# Side-chain swaps in a minibinder against ferredoxin

The target was a bacterial ferredoxin: MAYIIAEPCIGVKDTACVKVCPVDCIYDGDGWDQLYIHPDECIDCGACEPECPVEAIFAAENTPDKWKSFIQKNADQFKQ

The starting design was a 92-residue minibinder: SLRRRVLRLIRRYSKRRVRAMRRAVLEAARRGDDRPLRFLLDLLNEYRDYLIEILARRARGEDSAAMRELMEEVIEVMREITRIIKEAKRLQ

This is the structural model for those sequences.
Amino acid sequence: MAYIIAEPCIGVKDTACVKVCPVDCIYDGDGWDQLYIHPDECIDCGACEPECPVEAIFAAENTPDKWKSFIQKNADQFKQ
Amino acid sequence: SLRRRVLRLIRRYSKRRVRAMRRAVLEAARRGDDRPLRFLLDLLNEYRDYLIEILARRARGEDSAAMRELMEEVIEVMREITRIIKEAKRLQ
């Protein structure tokens, strides 16, 4: 399972996580409300999680219940 | 030790040495030979396993400047490997 970025990132988009991602799978697109992790590119290393200053990043399986919908939200951002 | 094992891997497959493999990997990909790409995917996995171990130790309090520098060097090599993998996949 990939890592995901949840609600605390909305409107913040700090980017510390981008700097430590070894596969460059964390994206900011035009007009995006938050940063998103591409679930197919993520290698499950966990380097991004401790770097987020607003604690918005979780392994999908450890995502708090109140933010479980962000698992699908991150995946849906990359569907075309 | 973890540091010794990681430095041994970096000595064999440093950022510079990985960058030097780029042309051969891309030329192989253009002719449909995916063996060099598969080697890079395996190398990326080996580096990832060490990165996970480094992160686990840092989470347990082994968070020295030396450990952070080791983590950053591992990440830099992994980024170089990833760049080549992405370029090669676009040729398939």
């Amino acid at each position: 399972m990939a890592y995901i970025i949840a609600e605390p990132c909305i409107g913040v988009k700090d980017t510390a996580c981008v700097k430590v991602c070894p596969v460059d799978c964390i994206y900011d697109g035009d007009g995006w409300d938050q940063l998103y992790i591409h679930p197919d590119e993520c290698i499950d290393c966990g380097a991004c999680e401790p770097e987020c200053p607003v604690e918005a990043i979780f392994a999908a399986e450890n995502t708090p219940d109140k933010w479980k919908s962000f698992i699908q939200k991150n995946a849906d951002q990359f569907k075309q | 030790s973890l540091r010794r094992r990681v430095l041994r891997l970096i000595r064999r497959y440093s950022k510079r040495r990985v960058r030097a493999m780029r042309r051969a990997v891309l030329e192989a990909a253009r002719r449909g030979d995916d063996r060099p790409l598969r080697f890079l995917l395996d190398l990326l996995n080996e580096y990832r396993d060490y990165l996970i171990e480094i992160l686990a130790r840092r989470a347990r309090g082994e968070d020295s400047a030396a450990m952070r520098e080791l983590m950053e060097e591992v990440i830099e090599v992994m980024r170089e490997i990833t760049r080549i993998i992405k370029e090669a996949k676009r040729l398939q």

All structures and binding effects here were computed predictions, and experiments might show otherwise.

## I52->W/R68->Y

For the binder carrying I52->W/R68->Y, predicted association with the target was strongly disfavored relative to the parent, the best design so far. Binder I52, on helix 3, had rested against target C45, and binder R68, on helix 4, had formed a salt bridge with target E51. The variant had no reliable pose, and the cost of added bulk could not be separated from that of lost charge.

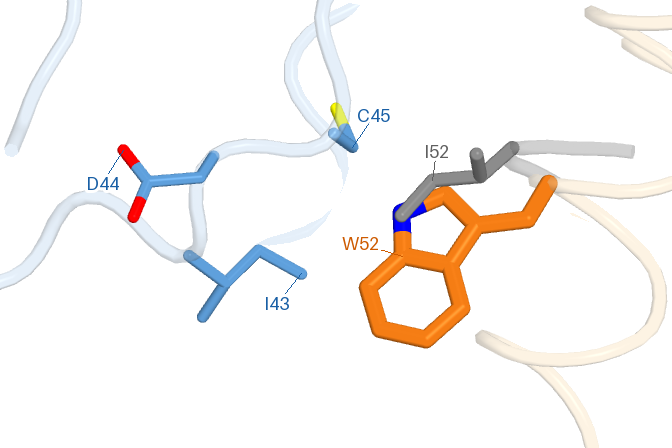
I52->W beside target I43, D44 and C45, with the old side chain gray, the new one orange and target residues blue. Dashes in these pictures mark polar contacts in a single prediction; the text goes by what most predictions agree on, which may be fewer bonds.

## I75->F

I75->F greatly weakened predicted binding. The isoleucine, on helix 4, had sat against target V20 and P22, whereas the variant could not be placed with confidence. Both side chains are hydrophobic, so the ring's size or shape was the likely problem.

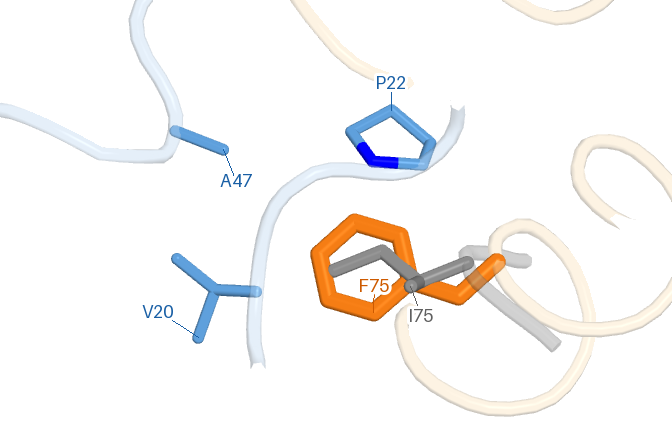
I75->F with target V20, P22 and A47.

## R79->Y

Modelled binding after R79->Y was worse than the parent's. From helix 4, the arginine had hydrogen-bonded to the target backbone at V18, K19 and C21, leaned on P22 and paired with D24. Tyrosine touched target D24 and made a main-chain hydrogen bond with P22, probably a poor exchange for arginine's charge and several donor groups.

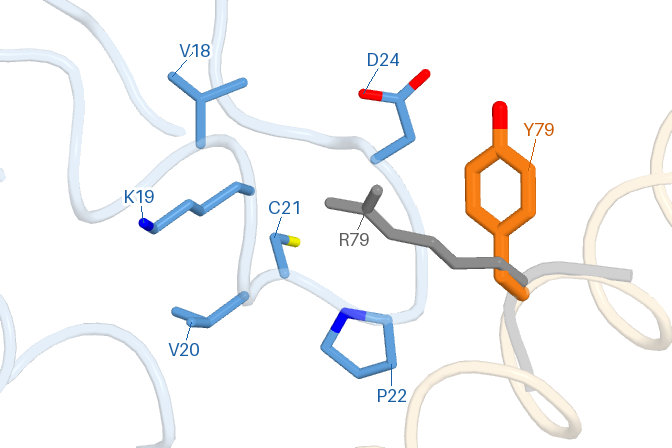
R79->Y with target V18 through P22 and D24.

## T82->I

With T82->I, computed association was far less favorable than for the parent. This helix 4 threonine had hydrogen-bonded to the backbone of target P22 and touched V23. No dependable pose emerged with isoleucine, which suggested that the spot suited a small side chain with a hydroxyl.

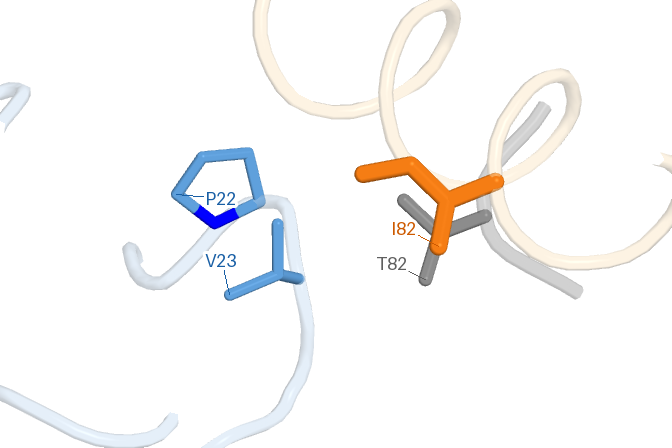
T82->I with target P22 and V23.

## L51->V

L51->V left predicted binding about unchanged and was not kept. Valine still reached target C45 from helix 3. Binder R48 gained a contact with that cysteine, while binder R68 lost its salt bridge to target E51. Leucine's extra length seemed dispensable.

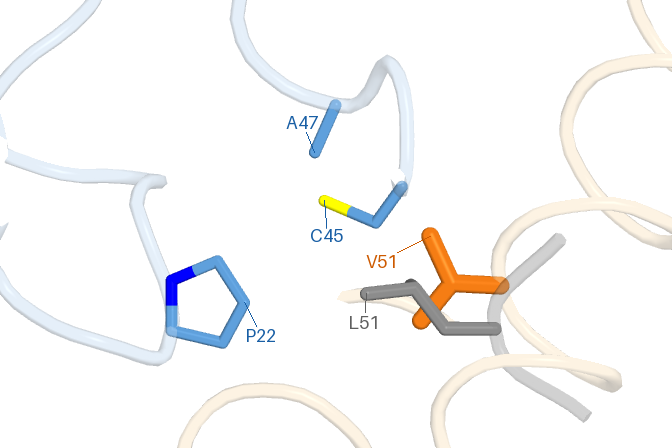
L51->V with target P22, C45 and A47.

## L51->Y/R79->K

Binding after L51->Y/R79->K was predicted to be worse than the parent's. The tyrosine spread over target P22, C45 and A47 and hydrogen-bonded to the V20 backbone. The lysine kept the salt bridge with target D24 but lacked arginine's bonds to V18, K19 and C21.

Elsewhere, binder K86 gained contacts with target D24, Y27 and E41, while binder R68, I75 and T82 lost their respective links to target E51, V20 and P22. With so much shifting, neither swap could be blamed alone.

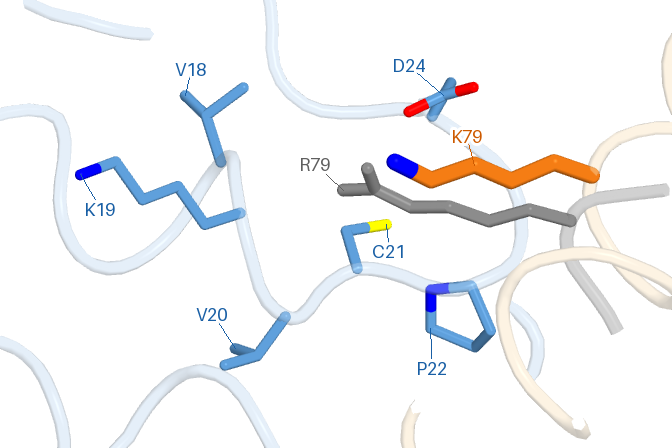
R79->K with target V18 through P22 and D24.

## R79->N

For the R79->N variant, modelled association was heavily disfavored, and no pose was convincing. Asparagine can donate hydrogen bonds, but it is short and neutral, so it presumably could not replace arginine's hold on the target backbone and D24.

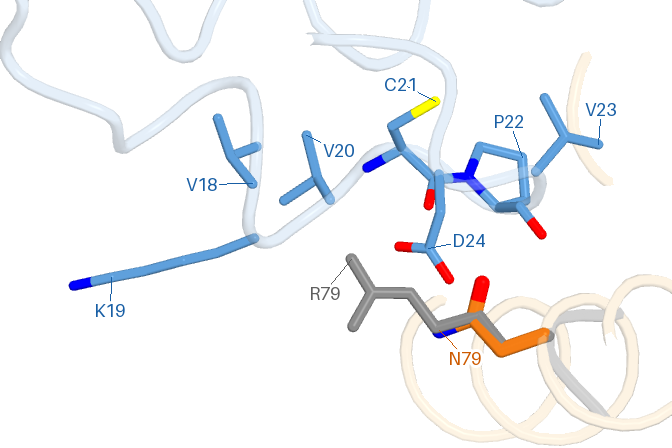
R79->N laid onto the parent's pose, with target V18 through D24.

## R79->L

R79->L sharply weakened computed binding and left the binder's placement uncertain. Leucine might have covered target P22, but its side chain had nothing to offer the backbone carbonyls or the D24 carboxylate. Hydrophobic contact alone appeared insufficient here.

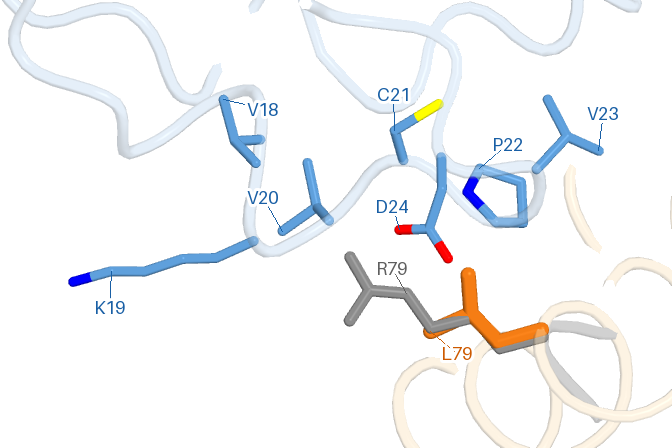
R79->L superimposed on the parent's pose, with target V18 through D24.

## M78->I

Predicted binding after M78->I was much worse than the parent's. The helix 4 methionine had lain against target P22, and the variant gave no trustworthy pose. A flexible, unbranched chain may have fitted around the proline ring in a way that β-branched isoleucine could not.

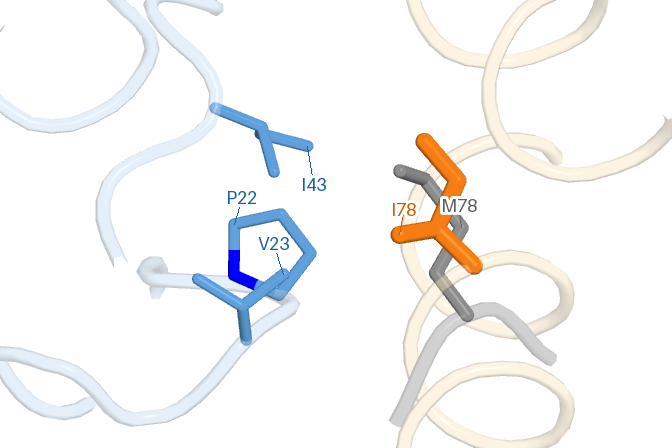
M78->I with target P22, V23 and I43.

## Y47->F

With Y47->F, predicted association was favored over the starting design, and this variant became the parent. Neither ring made a lasting target contact from this helix 3 position, so the contacts did not explain why removing the hydroxyl helped.

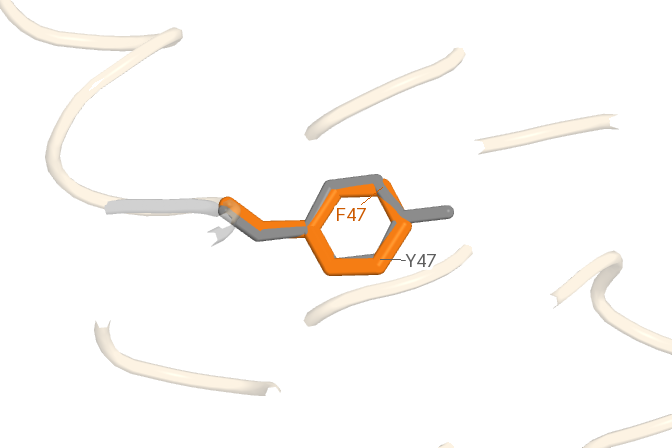
Y47->F, with no target residue near enough to draw.

## R58->Y

R58->Y weakened modelled binding relative to the new parent. The helix 3 arginine had only grazed target E51. Tyrosine made no consistent contact, although binder L55 picked up target G46. Losing a positive charge near an acidic residue may have been the cost.

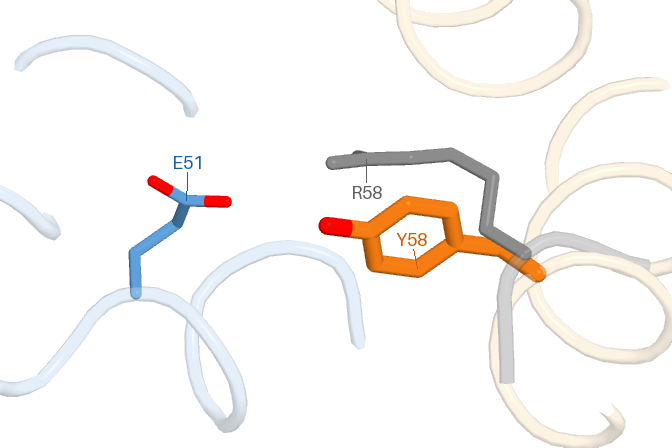
R58->Y with target E51.

## L51->W

Computed binding after L51->W was on par with the parent's, so leucine stayed. Tryptophan retained target P22 and C45 and added A47. Binder L55, R79 and R86's predecessor K86 also gained contacts, but the salt bridge from binder R68 and the hydrogen bond from T82 disappeared. There was evidently room for a large ring, with no net benefit.

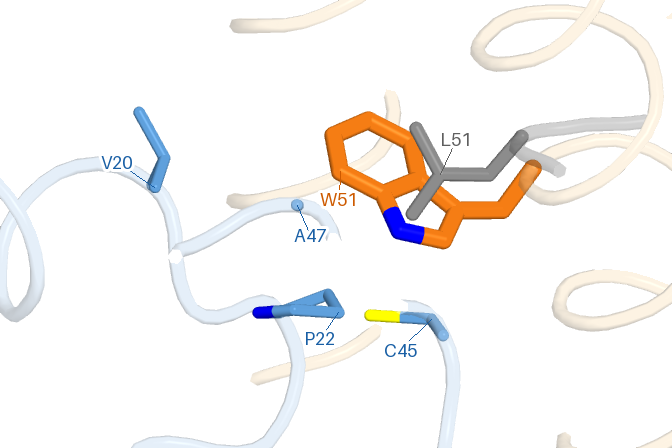
L51->W with target V20, P22, C45 and A47.

## R48->L/R68->Y

For the binder carrying R48->L/R68->Y, association was predicted to be strongly disfavored. Binder R48, on helix 3, had lain against target I43 and hydrogen-bonded to its backbone, while binder R68 had paired with target E51. The variant lacked both charges and had no credible pose. R68->Y had now appeared in two poor variants, but never alone, so its share remained unknown.

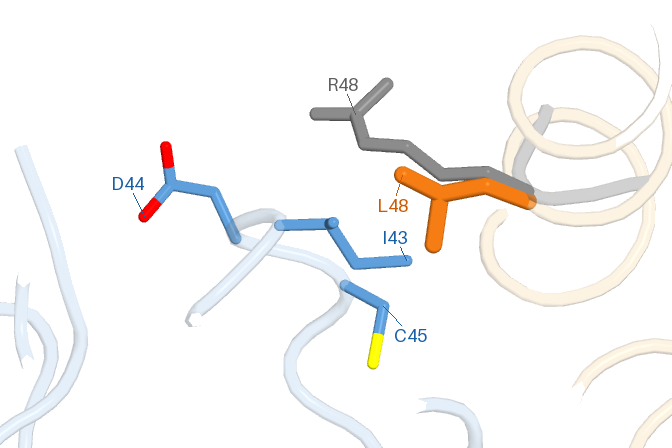
R48->L laid onto the parent's pose, with target I43, D44 and C45.

## K86->R

K86->R strengthened predicted binding and was carried forward. On helix 4, arginine kept lysine's hydrogen bond to the backbone of target V23 and added a salt bridge with E41, plausibly through its longer reach. At target P22, a main-chain bond from binder R79 appeared and the bond from binder T82 was lost.

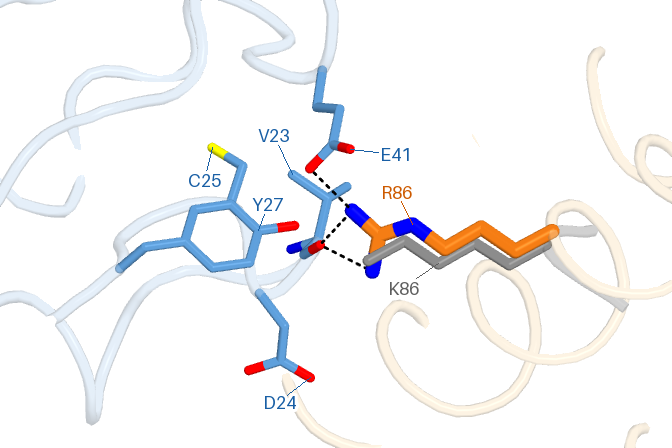
K86->R with target V23, D24, C25, Y27 and E41.

## A65->P/R79->K

Modelled binding after A65->P/R79->K was better than the parent's, and both swaps were kept. Binder position 65, on helix 4, had no persistent target contact before or after. Lysine preserved the contacts with target K19, P22 and D24, including the salt bridge, but gave up the bonds to V18 and C21.

The contacts thus did not explain the gain. Proline might have steadied the start of the helix, but neither swap was tested alone.

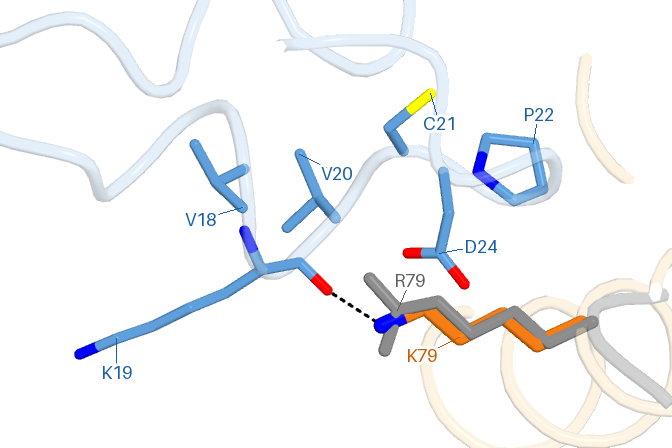
R79->K beside target V18 through P22 and D24.

## R48->K

With R48->K, computed association was about level with the parent's, and arginine was retained. Lysine likewise lay against target I43 and bonded to its backbone, suggesting that either long, basic side chain could serve.

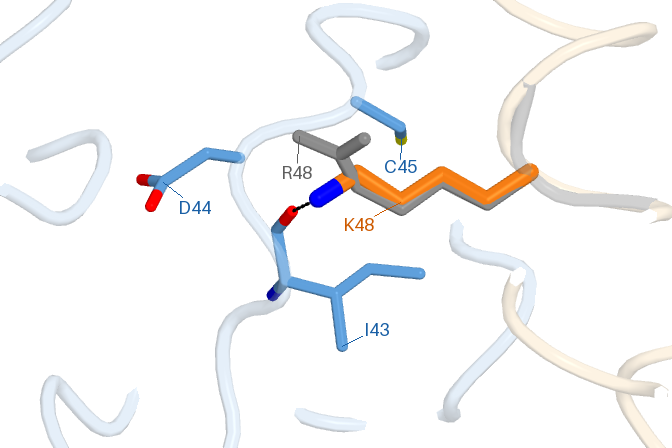
R48->K with target I43, D44 and C45.

## L44->R

L44->R strengthened modelled binding and joined the parent. Leucine, on helix 3, had made no stable target contact, whereas arginine reached target V23. Binder R86 also gained a hydrogen bond to the backbone of target D24. The longer chain probably extended the interface, and its charge may have suited this acidic target.

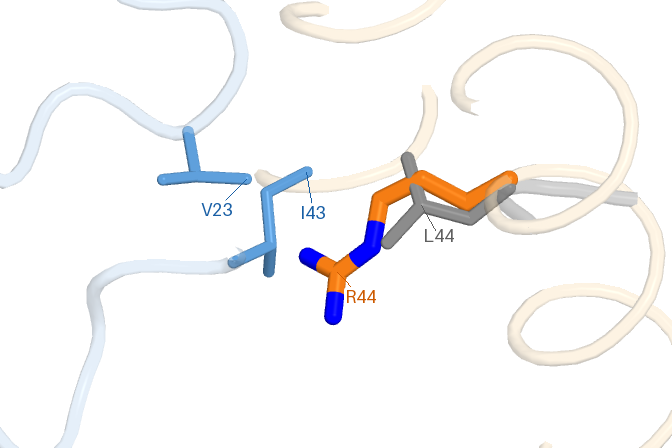
L44->R with target V23 and I43.

## K79->Q

Predicted binding after K79->Q was far worse than the parent's. The glutamine residue hydrogen-bonded to the target backbone at K19, C21 and P22, but the D24 salt bridge was gone. Binder R48 also lost a bond to target D44, and binder I75 lost touch with target P22. As with the other neutral replacements here, the missing charge was the likeliest cause.

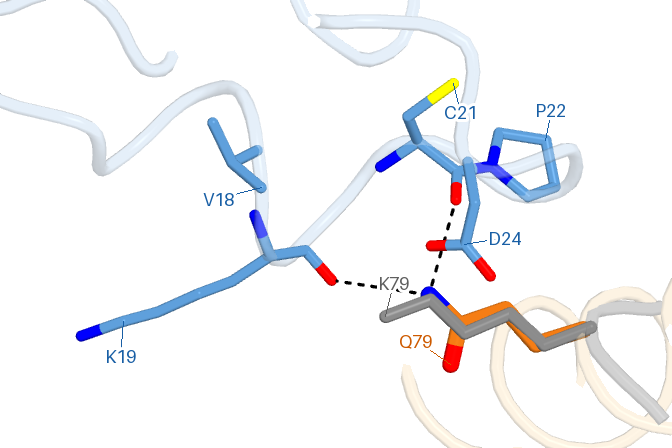
K79->Q with target V18, K19, C21, P22 and D24.

## R44->M/I52->M

For the R44->M/I52->M variant, computed association was disfavored relative to the parent. Binder M52 still touched target C45, but binder M44 no longer held target V23. Binder R48 and R86 lost their bonds to the target backbone at D44 and D24, respectively. This looked partly like a reversal of L44->R, though I52->M could have contributed.

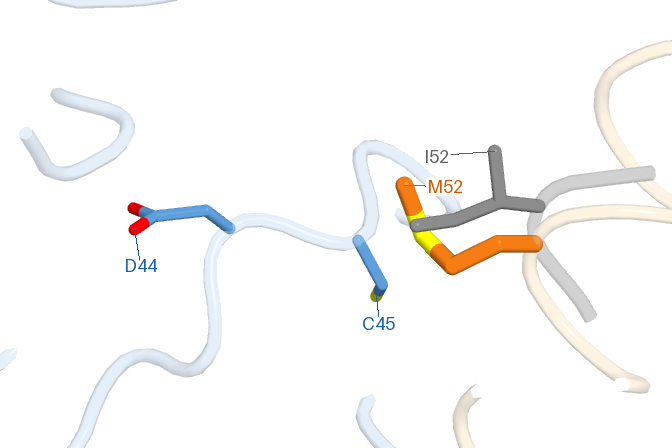
I52->M with target D44 and C45.

## L44->R/Y47->F/A65->P/R79->K/K86->R

The best design carried these five swaps: SLRRRVLRLIRRYSKRRVRAMRRAVLEAARRGDDRPLRFLLDLRNEFRDYLIEILARRARGEDSPAMRELMEEVIEVMKEITRIIREAKRLQ

Its predicted binding was far better than the starting design's, and its interface was modelled with confidence.

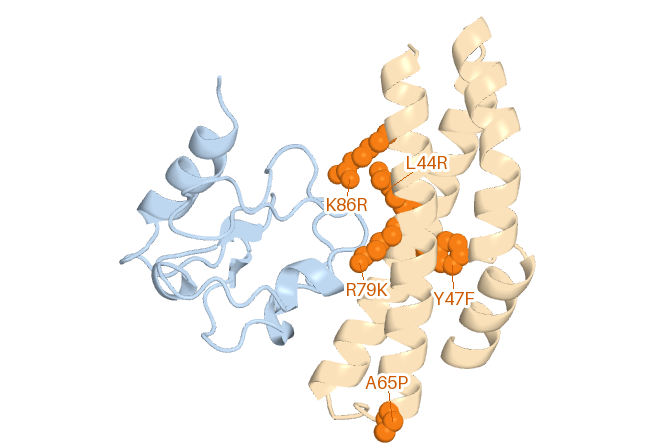
The final complex, with the target pale blue, the binder pale orange and the side chains that differ from the start as orange spheres.

The predictions favored hydrophobic packing on the target's V20, P22, V23, C45 and A47, surrounded by basic side chains. The clearest preference was for lysine or arginine at binder position 79, facing target D24. Arginine was favored at binder position 86, reaching target E41, and at position 44, against target V23. Either basic residue served at binder position 48, beside target I43. Binder R68 paired with target E51, and binder I52 and L55 covered target C45 and A47, although none of these three was tested alone.

On helix 4, the predictions favored keeping the binder's aliphatic I75, flexible M78 and small, hydrogen-bonding T82, all around target P22. Binder position 51 accepted smaller or larger hydrophobic residues without gain. Away from the contacts, binder F47 was favored, as was P65 together with K79. The swaps to avoid were those that removed positive charge facing the target or reshaped the helix 4 side chains around its P22.